Designing a minibinder against a putative gamma-glutamylcyclotransferase

The target is a putative gamma-glutamylcyclotransferase from Brassicaceae.

Target sequence: MTSSDHSPSHNVFVYGSFQEPAIVGLILECTPVIVSAQLHGFHRYRLKGRLHPCIAPSETGVINGKVLTGLTDSQLQNLDMIEGAEYERKTVEVVLTDTSQKMQVEAFIWANKDDPDMYGEWDFEEWKRLHMEKFIEASKKFIEWKKNPDGRGREEFEKFVQEDPPVA

Starting binder sequence: SLAEQAAFDREQLEELFEVAEERGIDLRDPEGLDILDDVIENPENYSEDEDGGISLNALMNIIFFRLIERLLAFRERRRRQ

Predicted structure:
């Protein structure tokens, strides 16, 4: 019995929080093979009021990121839904860090190239230091809620999402 | 059963939107579709089968990620004010 599960596979360059395998595992419900890569000709911006980055063309820019390899059509659809209309998915060329091999991959590029909300440079190590632990902790509580909806899981999740008091 | 699981998954999705509303967090895409309305109007796009739909469980994971990201962004803006 032969499965027809040979759908086209997709390789996606990620440059924000999806560089973290725990985050990818939550969203895609799998652990794709992840390889380090550079994208040239783009700059990774901060966005006013957001924790996530965006990228747009920049003649001298270089972005260190990761390629998520072998994604299914449904996994790519999940990424499309998360990114939404603010990004456009386009094919770009990256250089794999370990092999120097060039590879054509999909990437999510900010749709409005002249967006005044784009500024500075987004820093993955800063995001990891400031926000990653909170995301991971929230994820664990959410998973427990899904497993035990009438137990303490809901209470723990809601307690975690309770807003901290403002700083005076 | 599958019917019971589907009803349960939809109830949990609604609860996530309630949590966001209680905290003043808008989960809608500013230029996109209201996800809860879309699930109601286009349920075939959120099927559990393999014909290209997104499962309700996967949608819950996506909405959860959006909630936490926006919550933390909101808290960061208030902390810096």
């Amino acid at each position: 019995m032969t499965s027809s599960d040979h759908s086209p596979s997709h390789n996606v360059f990620v440059y924000g929080s999806f560089q973290e395998p725990a985050i990818v595992g939550l969203i895609l419900e799998c652990t794709p093979v992840i390889v380090s890569a550079q994208l040239h000709g783009f700059h990774r911006y901060r966005l006013k009021g957001r924790l996530h980055p965006c990228i747009a063309p920049s003649e001298t820019g270089v972005i260190n990121g990761k390629v998520l390899t072998g994604l299914t059509d449904s996994q790519l659809q999940n990424l499309d839904m998360i990114e939404g209309a603010e990004y456009e998915r386009k094919t770009v060329e990256v250089v794999l860090t370990d092999t120097s091999q060039k590879m054509q991959v999909e990437a999510f590029i900010w749709a409005n190239k002249d967006d005044p909300d784009m500024y500075g440079e987004w820093d993955f190590e800063e995001w990891k230091r400031l926000h990653m632990e909170k995301f991971i902790e929230a994820s664990k509580k959410f998973i427990e809620w899904k497993k035990n909806p009438d137990g303490r899981g809901r209470e723990e999740f809601e307690k975690f999402v309770q807003e901290d008091p403002p700083v005076a | 059963s599958l019917a019971e699981q589907a009803a349960f998954d939809r109830e949990q999705l609604e609860e996530l939107f309630e949590v966001a509303e209680e905290r003043g967090i808008d989960l809608r895409d500013p230029e996109g579709l209201d996800i809860l309305d879309d699930v109601i109007e286009n349920p075939e796009n959120y099927s559990e089968d393999e014909d290209g739909g997104i499962s309700l469980n996967a949608l819950m994971n996506i909405i959860f990620f959006r909630l936490i990201e926006r919550l933390l962004a909101f808290r960061e803006r208030r902390r810096r004010q």

All structures and outcomes here are computed predictions, and none has been measured.

What happens when the starting binder takes I62A and I68K, both in helix 3? I62 rests against target N78 and I82, and I68 against target F135 and A138.

Prediction: Computed binding goes down sharply, and no reliable bound structure emerges. Alanine probably leaves a gap and lysine brings charge to a nonpolar patch, though their effects cannot be separated. The starting design remains the incumbent, the best so far, on which the next step builds.

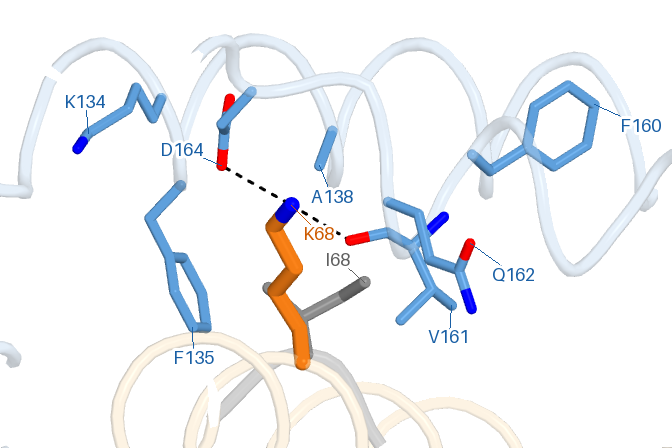
Binder change I68K near target F135 and A138, with the old side chain gray, the new one orange and target residues blue. The close-ups each come from a single predicted structure, whose polar contacts are dashed; some don't hold up in repeat predictions, and the text doesn't count them.

What if I68K is paired with Q12F in helix 1? Binder Q12 only grazes target W145, K146 and P149, while I68 meets target F135 and A138.

Prediction: The pair is predicted to weaken binding greatly, leaving the binder's placement uncertain. Suspicion falls on the lysine shared with the previous step, although it is not tested alone.

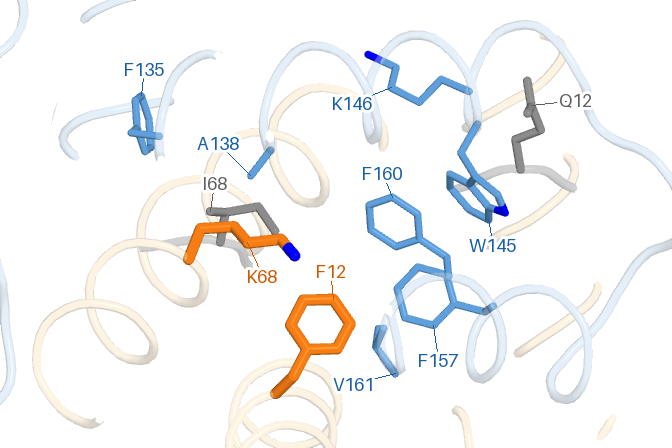
Binder changes I68K and Q12F, with target F135, A138, W145 and K146.

How does the binder fare with E15D in helix 1 and R66G in helix 3? E15 touches target W145 and forms a salt bridge with target R154, while R66 hydrogen-bonds to the backbone of target M81.

Prediction: Predicted binding is much weaker, with no dependable complex to inspect. Aspartate may be too short for the salt bridge, and glycine both removes a bonding side chain and tends to loosen helices.

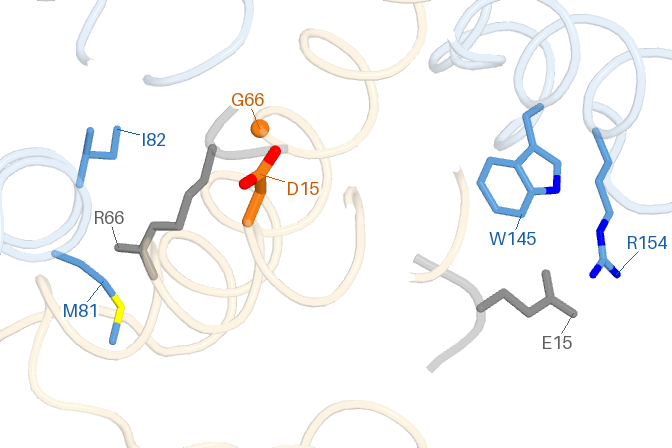
Binder changes E15D and R66G in an overlay, with target M81, I82, W145 and R154.

What do F64Y and E76M do in helix 3? Binder F64 nestles among target L26, A138, S139, F142 and F157, whereas E76 just brushes target H131.

Prediction: They are expected to hurt badly, and the binder finds no convincing position. Burying a hydroxyl in that largely nonpolar pocket is a plausible cost, though the methionine may contribute.

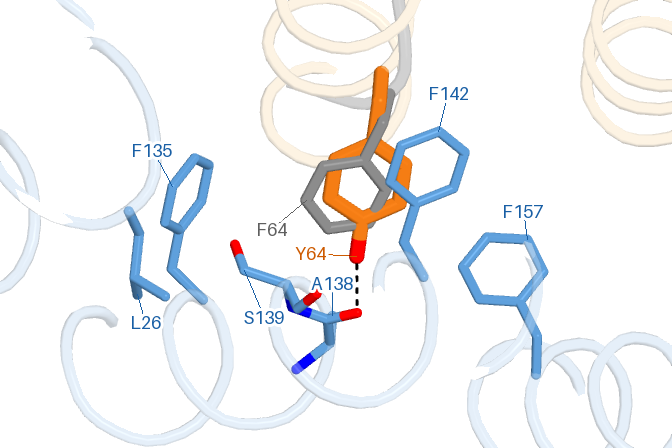
Binder change F64Y among target L26, A138, S139, F142 and F157.

What follows from E31R in helix 2 and L71F in helix 3? Binder E31 has only a glancing contact with target A85, and L71 leans on target V161.

Prediction: Computed binding goes down, and the new contacts cannot be assigned with confidence. The ring may fit poorly where leucine sat, or the charge reversal may be unfavorable.

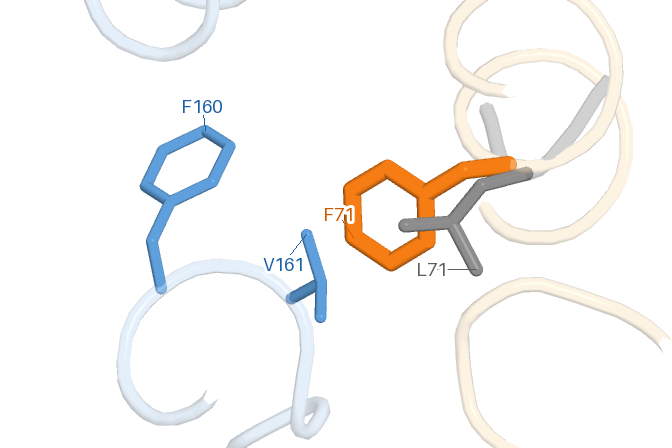
Binder change L71F beside target F160 and V161.

What about D9Y and R23K, both in helix 1? Binder D9 has no consistent partner on the target, while R23 touches target V161 and hydrogen-bonds to its backbone.

Prediction: The pair is predicted to strengthen binding greatly, and both changes enter the new incumbent. Y9 lies against target P149 and hydrogen-bonds to the backbone of target K146, while K23 meets target Q162. Elsewhere, binder Q12 gains a hydrogen bond to target R154, binder L27 reaches target V161, and binder F64 reaches target W145, although some other contacts disappear. The benefit may come from this wider resettling more than from either new side chain's own contacts.

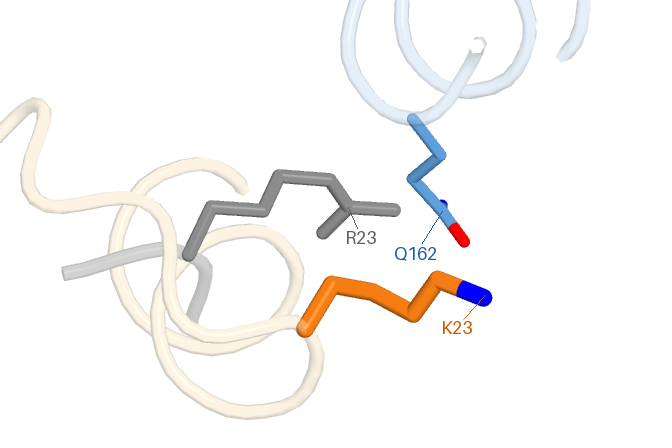
Binder change R23K in an overlay, beside target Q162.

How does this incumbent respond to Y9P and L16F in helix 1? Y9 contacts target K146 and P149, and L16 sits against target F157 and E158.

Prediction: Predicted binding is far weaker, and no trustworthy arrangement appears. Proline can disrupt a helix, and phenylalanine may crowd a space that suits leucine.

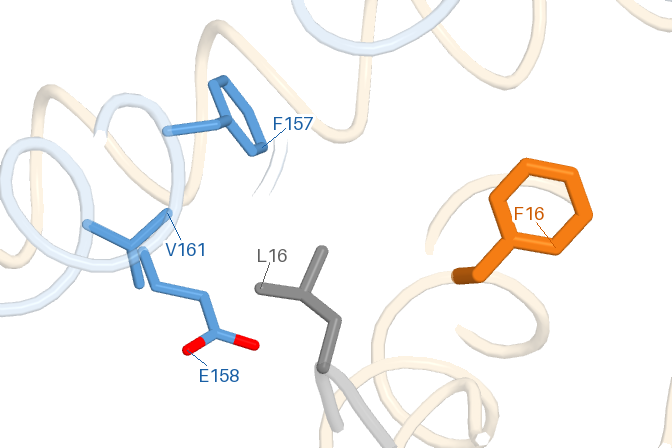
Binder change L16F in an overlay, with target F157, E158 and V161.

What comes of L59N and N61D in helix 3? Binder L59 touches target M81, while N61 touches target I27 and hydrogen-bonds to target E29 and K146.

Prediction: The changes are predicted to diminish binding severely, leaving the interface unresolved. Aspartate would put a negative charge beside target E29, and asparagine is probably a poorer partner than leucine for the target's methionine.

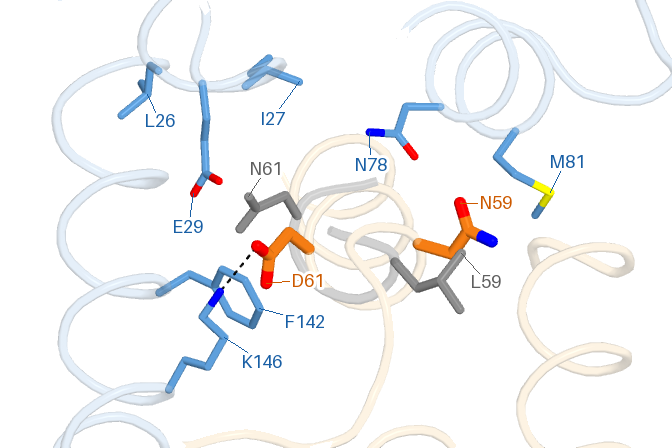
Binder changes N61D and L59N, with target I27, E29, M81 and K146.

What is the effect of F64Y with I68M in helix 3? Binder F64 now lies against target F142, W145 and F157, and I68 against target F135, A138 and S139.

Prediction: This step is expected to hurt. Y64 keeps the same aromatic neighbors, but M68 loses target F135 while retaining A138 and S139. Binder Y9 also slips off target P149, and binder R79 picks up target P165. The hydroxyl may be unwelcome, or flexible methionine may fill the site less well than branched isoleucine.

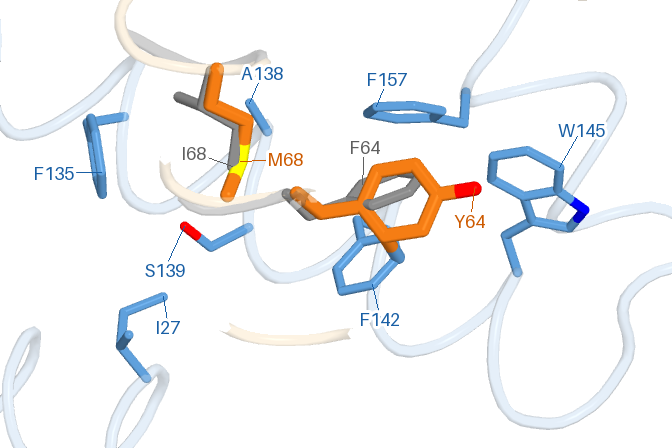
Binder changes I68M and F64Y, with target F135, A138, S139, F142, W145 and F157.

Where do E15R in helix 1 and L72Y in helix 3 lead? Binder E15 forms its salt bridge with target R154, and L72 rests on target K134 and F135.

Prediction: Computed binding goes down steeply, with no credible bound structure. Arginine probably turns attraction to target R154 into repulsion, and tyrosine may be too bulky for the leucine's place.

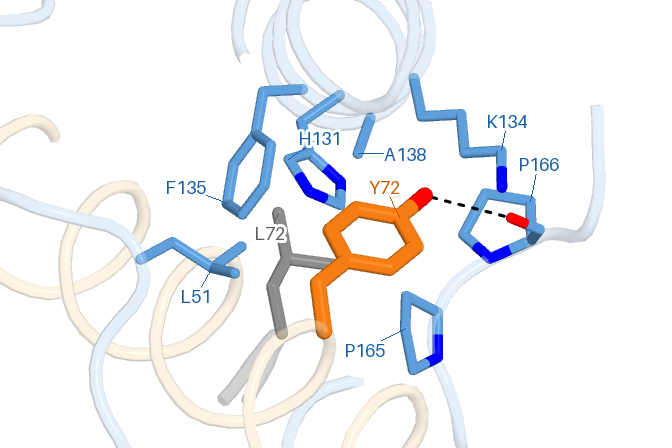
Binder change L72Y near target H131, K134 and F135.

What if helix 3 takes F65Y and E69V? Binder F65 contacts target F18, I27, I82 and F135, and binder E69 also touches that F135.

Prediction: Predicted binding is about the same, so the incumbent stays. Y65 keeps the old ring's partners, while V69 only skims target H52 and F135. The backbone of binder G53 gains a hydrogen bond to target S74, but binder N61 leaves target I27 and binder Y9 loses its contacts. Position 65 appears tolerant, and the contacts of Y9 may be dispensable.

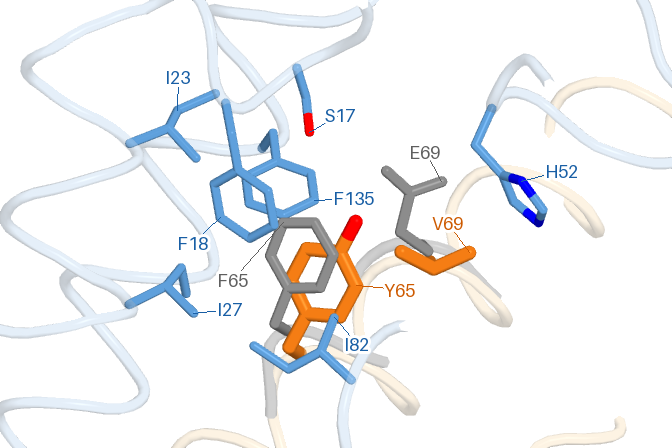
Binder changes F65Y and E69V, with target F18, I27, H52, I82 and F135.

How do K23N in helix 1 and N61D in helix 3 play out? Binder K23 touches target Q162, and N61 sits by target I27, bonding to target E29 and K146.

Prediction: They are predicted to weaken binding greatly. N23 still reaches target Q162. D61 forms a salt bridge with target K146 but lies close to the like-charged target E29, which also loses its hydrogen bond from binder N57. Repulsion probably outweighs the new bridge, a reading that fits both steps containing N61D, though neither isolates it.

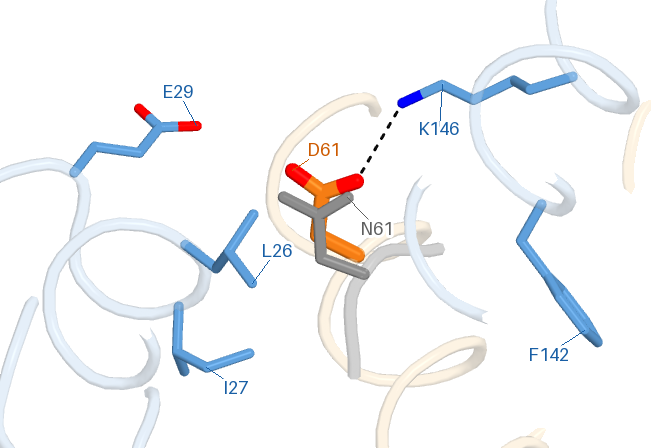
Binder change N61D near target I27, E29 and K146.

What results from Y9L in helix 1 and F65T in helix 3? Binder Y9 touches target P149 and bonds to the backbone of target K146, while F65 meets target F18, I27, I82 and F135.

Prediction: Computed binding goes up, and both changes are carried forward. L9 makes no lasting target contact, and T65 keeps only target I27 and I82. Binder E31 now settles against target G84 and A85, hydrogen-bonding to the latter's backbone, while binder F8, L59 and N61 lose some packing. The local contacts do not explain the gain, although a shift that brings helix 2 closer might.

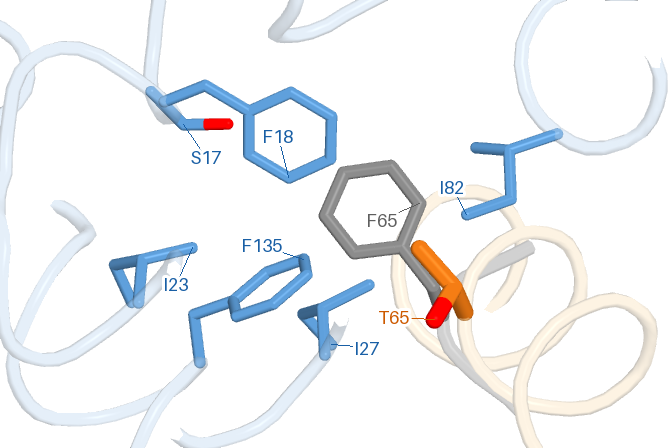
Binder change F65T, with target F18, I27, I82 and F135.

What do K23E in helix 1 and R78H in helix 3 bring? Binder K23 lies against target Q162, and R78 forms a salt bridge with target D164.

Prediction: Computed binding is essentially unchanged, and the incumbent is kept. E23 still touches target Q162, suggesting that charge matters little here. H78 gives up the bridge and merely grazes target P166. Binder I25 and F74 gain contact with that proline, perhaps compensating, while binder L16 and E31 lose some packing.

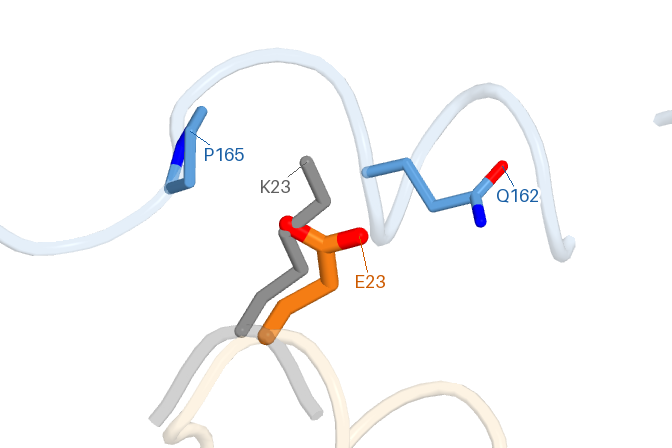
Binder change K23E beside target Q162 and P165.

What happens with L72T and E76D in helix 3? Binder L72 rests on target K134 and F135, and E76 now lies against target L51 and H131.

Prediction: The pair is expected to hurt greatly, and the binder cannot be placed reliably. Both side chains become shorter and may fall short of their partners, with threonine also offering less nonpolar surface.

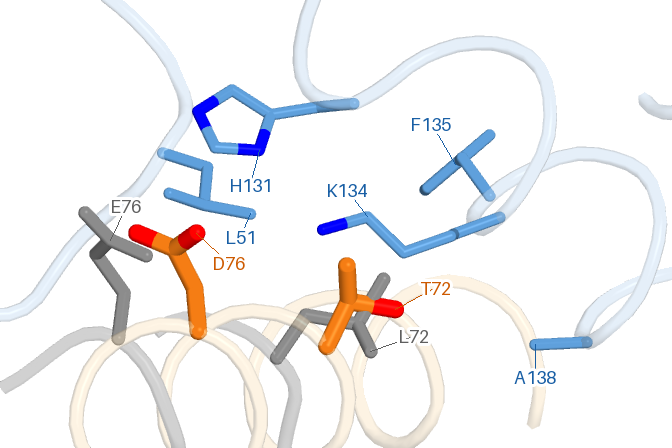
Binder changes L72T and E76D, with target L51, H131, K134 and F135.

The best design overall carries D9L, R23K and F65T relative to the start. Its predicted binding is far stronger, and its interface is modelled with confidence.

Final binder sequence: SLAEQAAFLREQLEELFEVAEEKGIDLRDPEGLDILDDVIENPENYSEDEDGGISLNALMNIIFTRLIERLLAFRERRRRQ

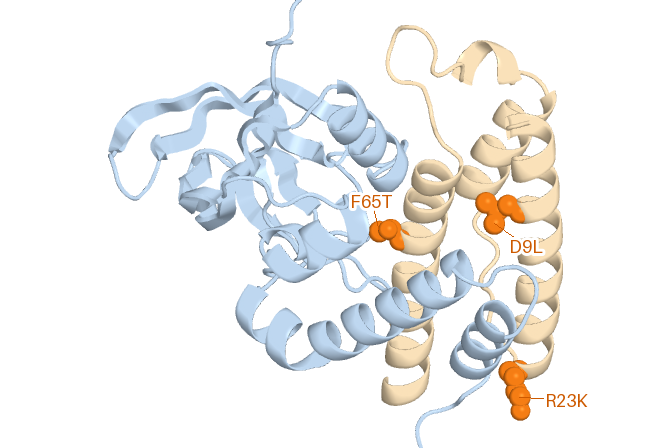
The whole final complex, with the target pale blue, the binder pale orange and side chains that differ from the start as orange spheres.

The predictions favor a binder whose helix 3 presents a closely fitted nonpolar face: F64 against target F142, W145 and F157, I68 against target F135 and A138, L71 against target F160 and V161, and L72 against target K134 and F135. Binder I62 and L16 extend this packing. Around it, they favor a neutral amide at binder position 61, bonding to target E29 and K146, and glutamate at position 15, facing target R154. Binder positions 9, 23 and 65 accept more variety, and position 65 needs no aromatic ring.

Because the changes come in pairs, each warning is an inference. The predictions argue against charge at binder position 68, an acid at 61, a shorter or positive side chain at 15, a hydroxyl on the ring at 64, aromatic replacements for the leucines at 16, 71 and 72, smaller residues at 62 and 72, and proline or glycine within the contacting helices.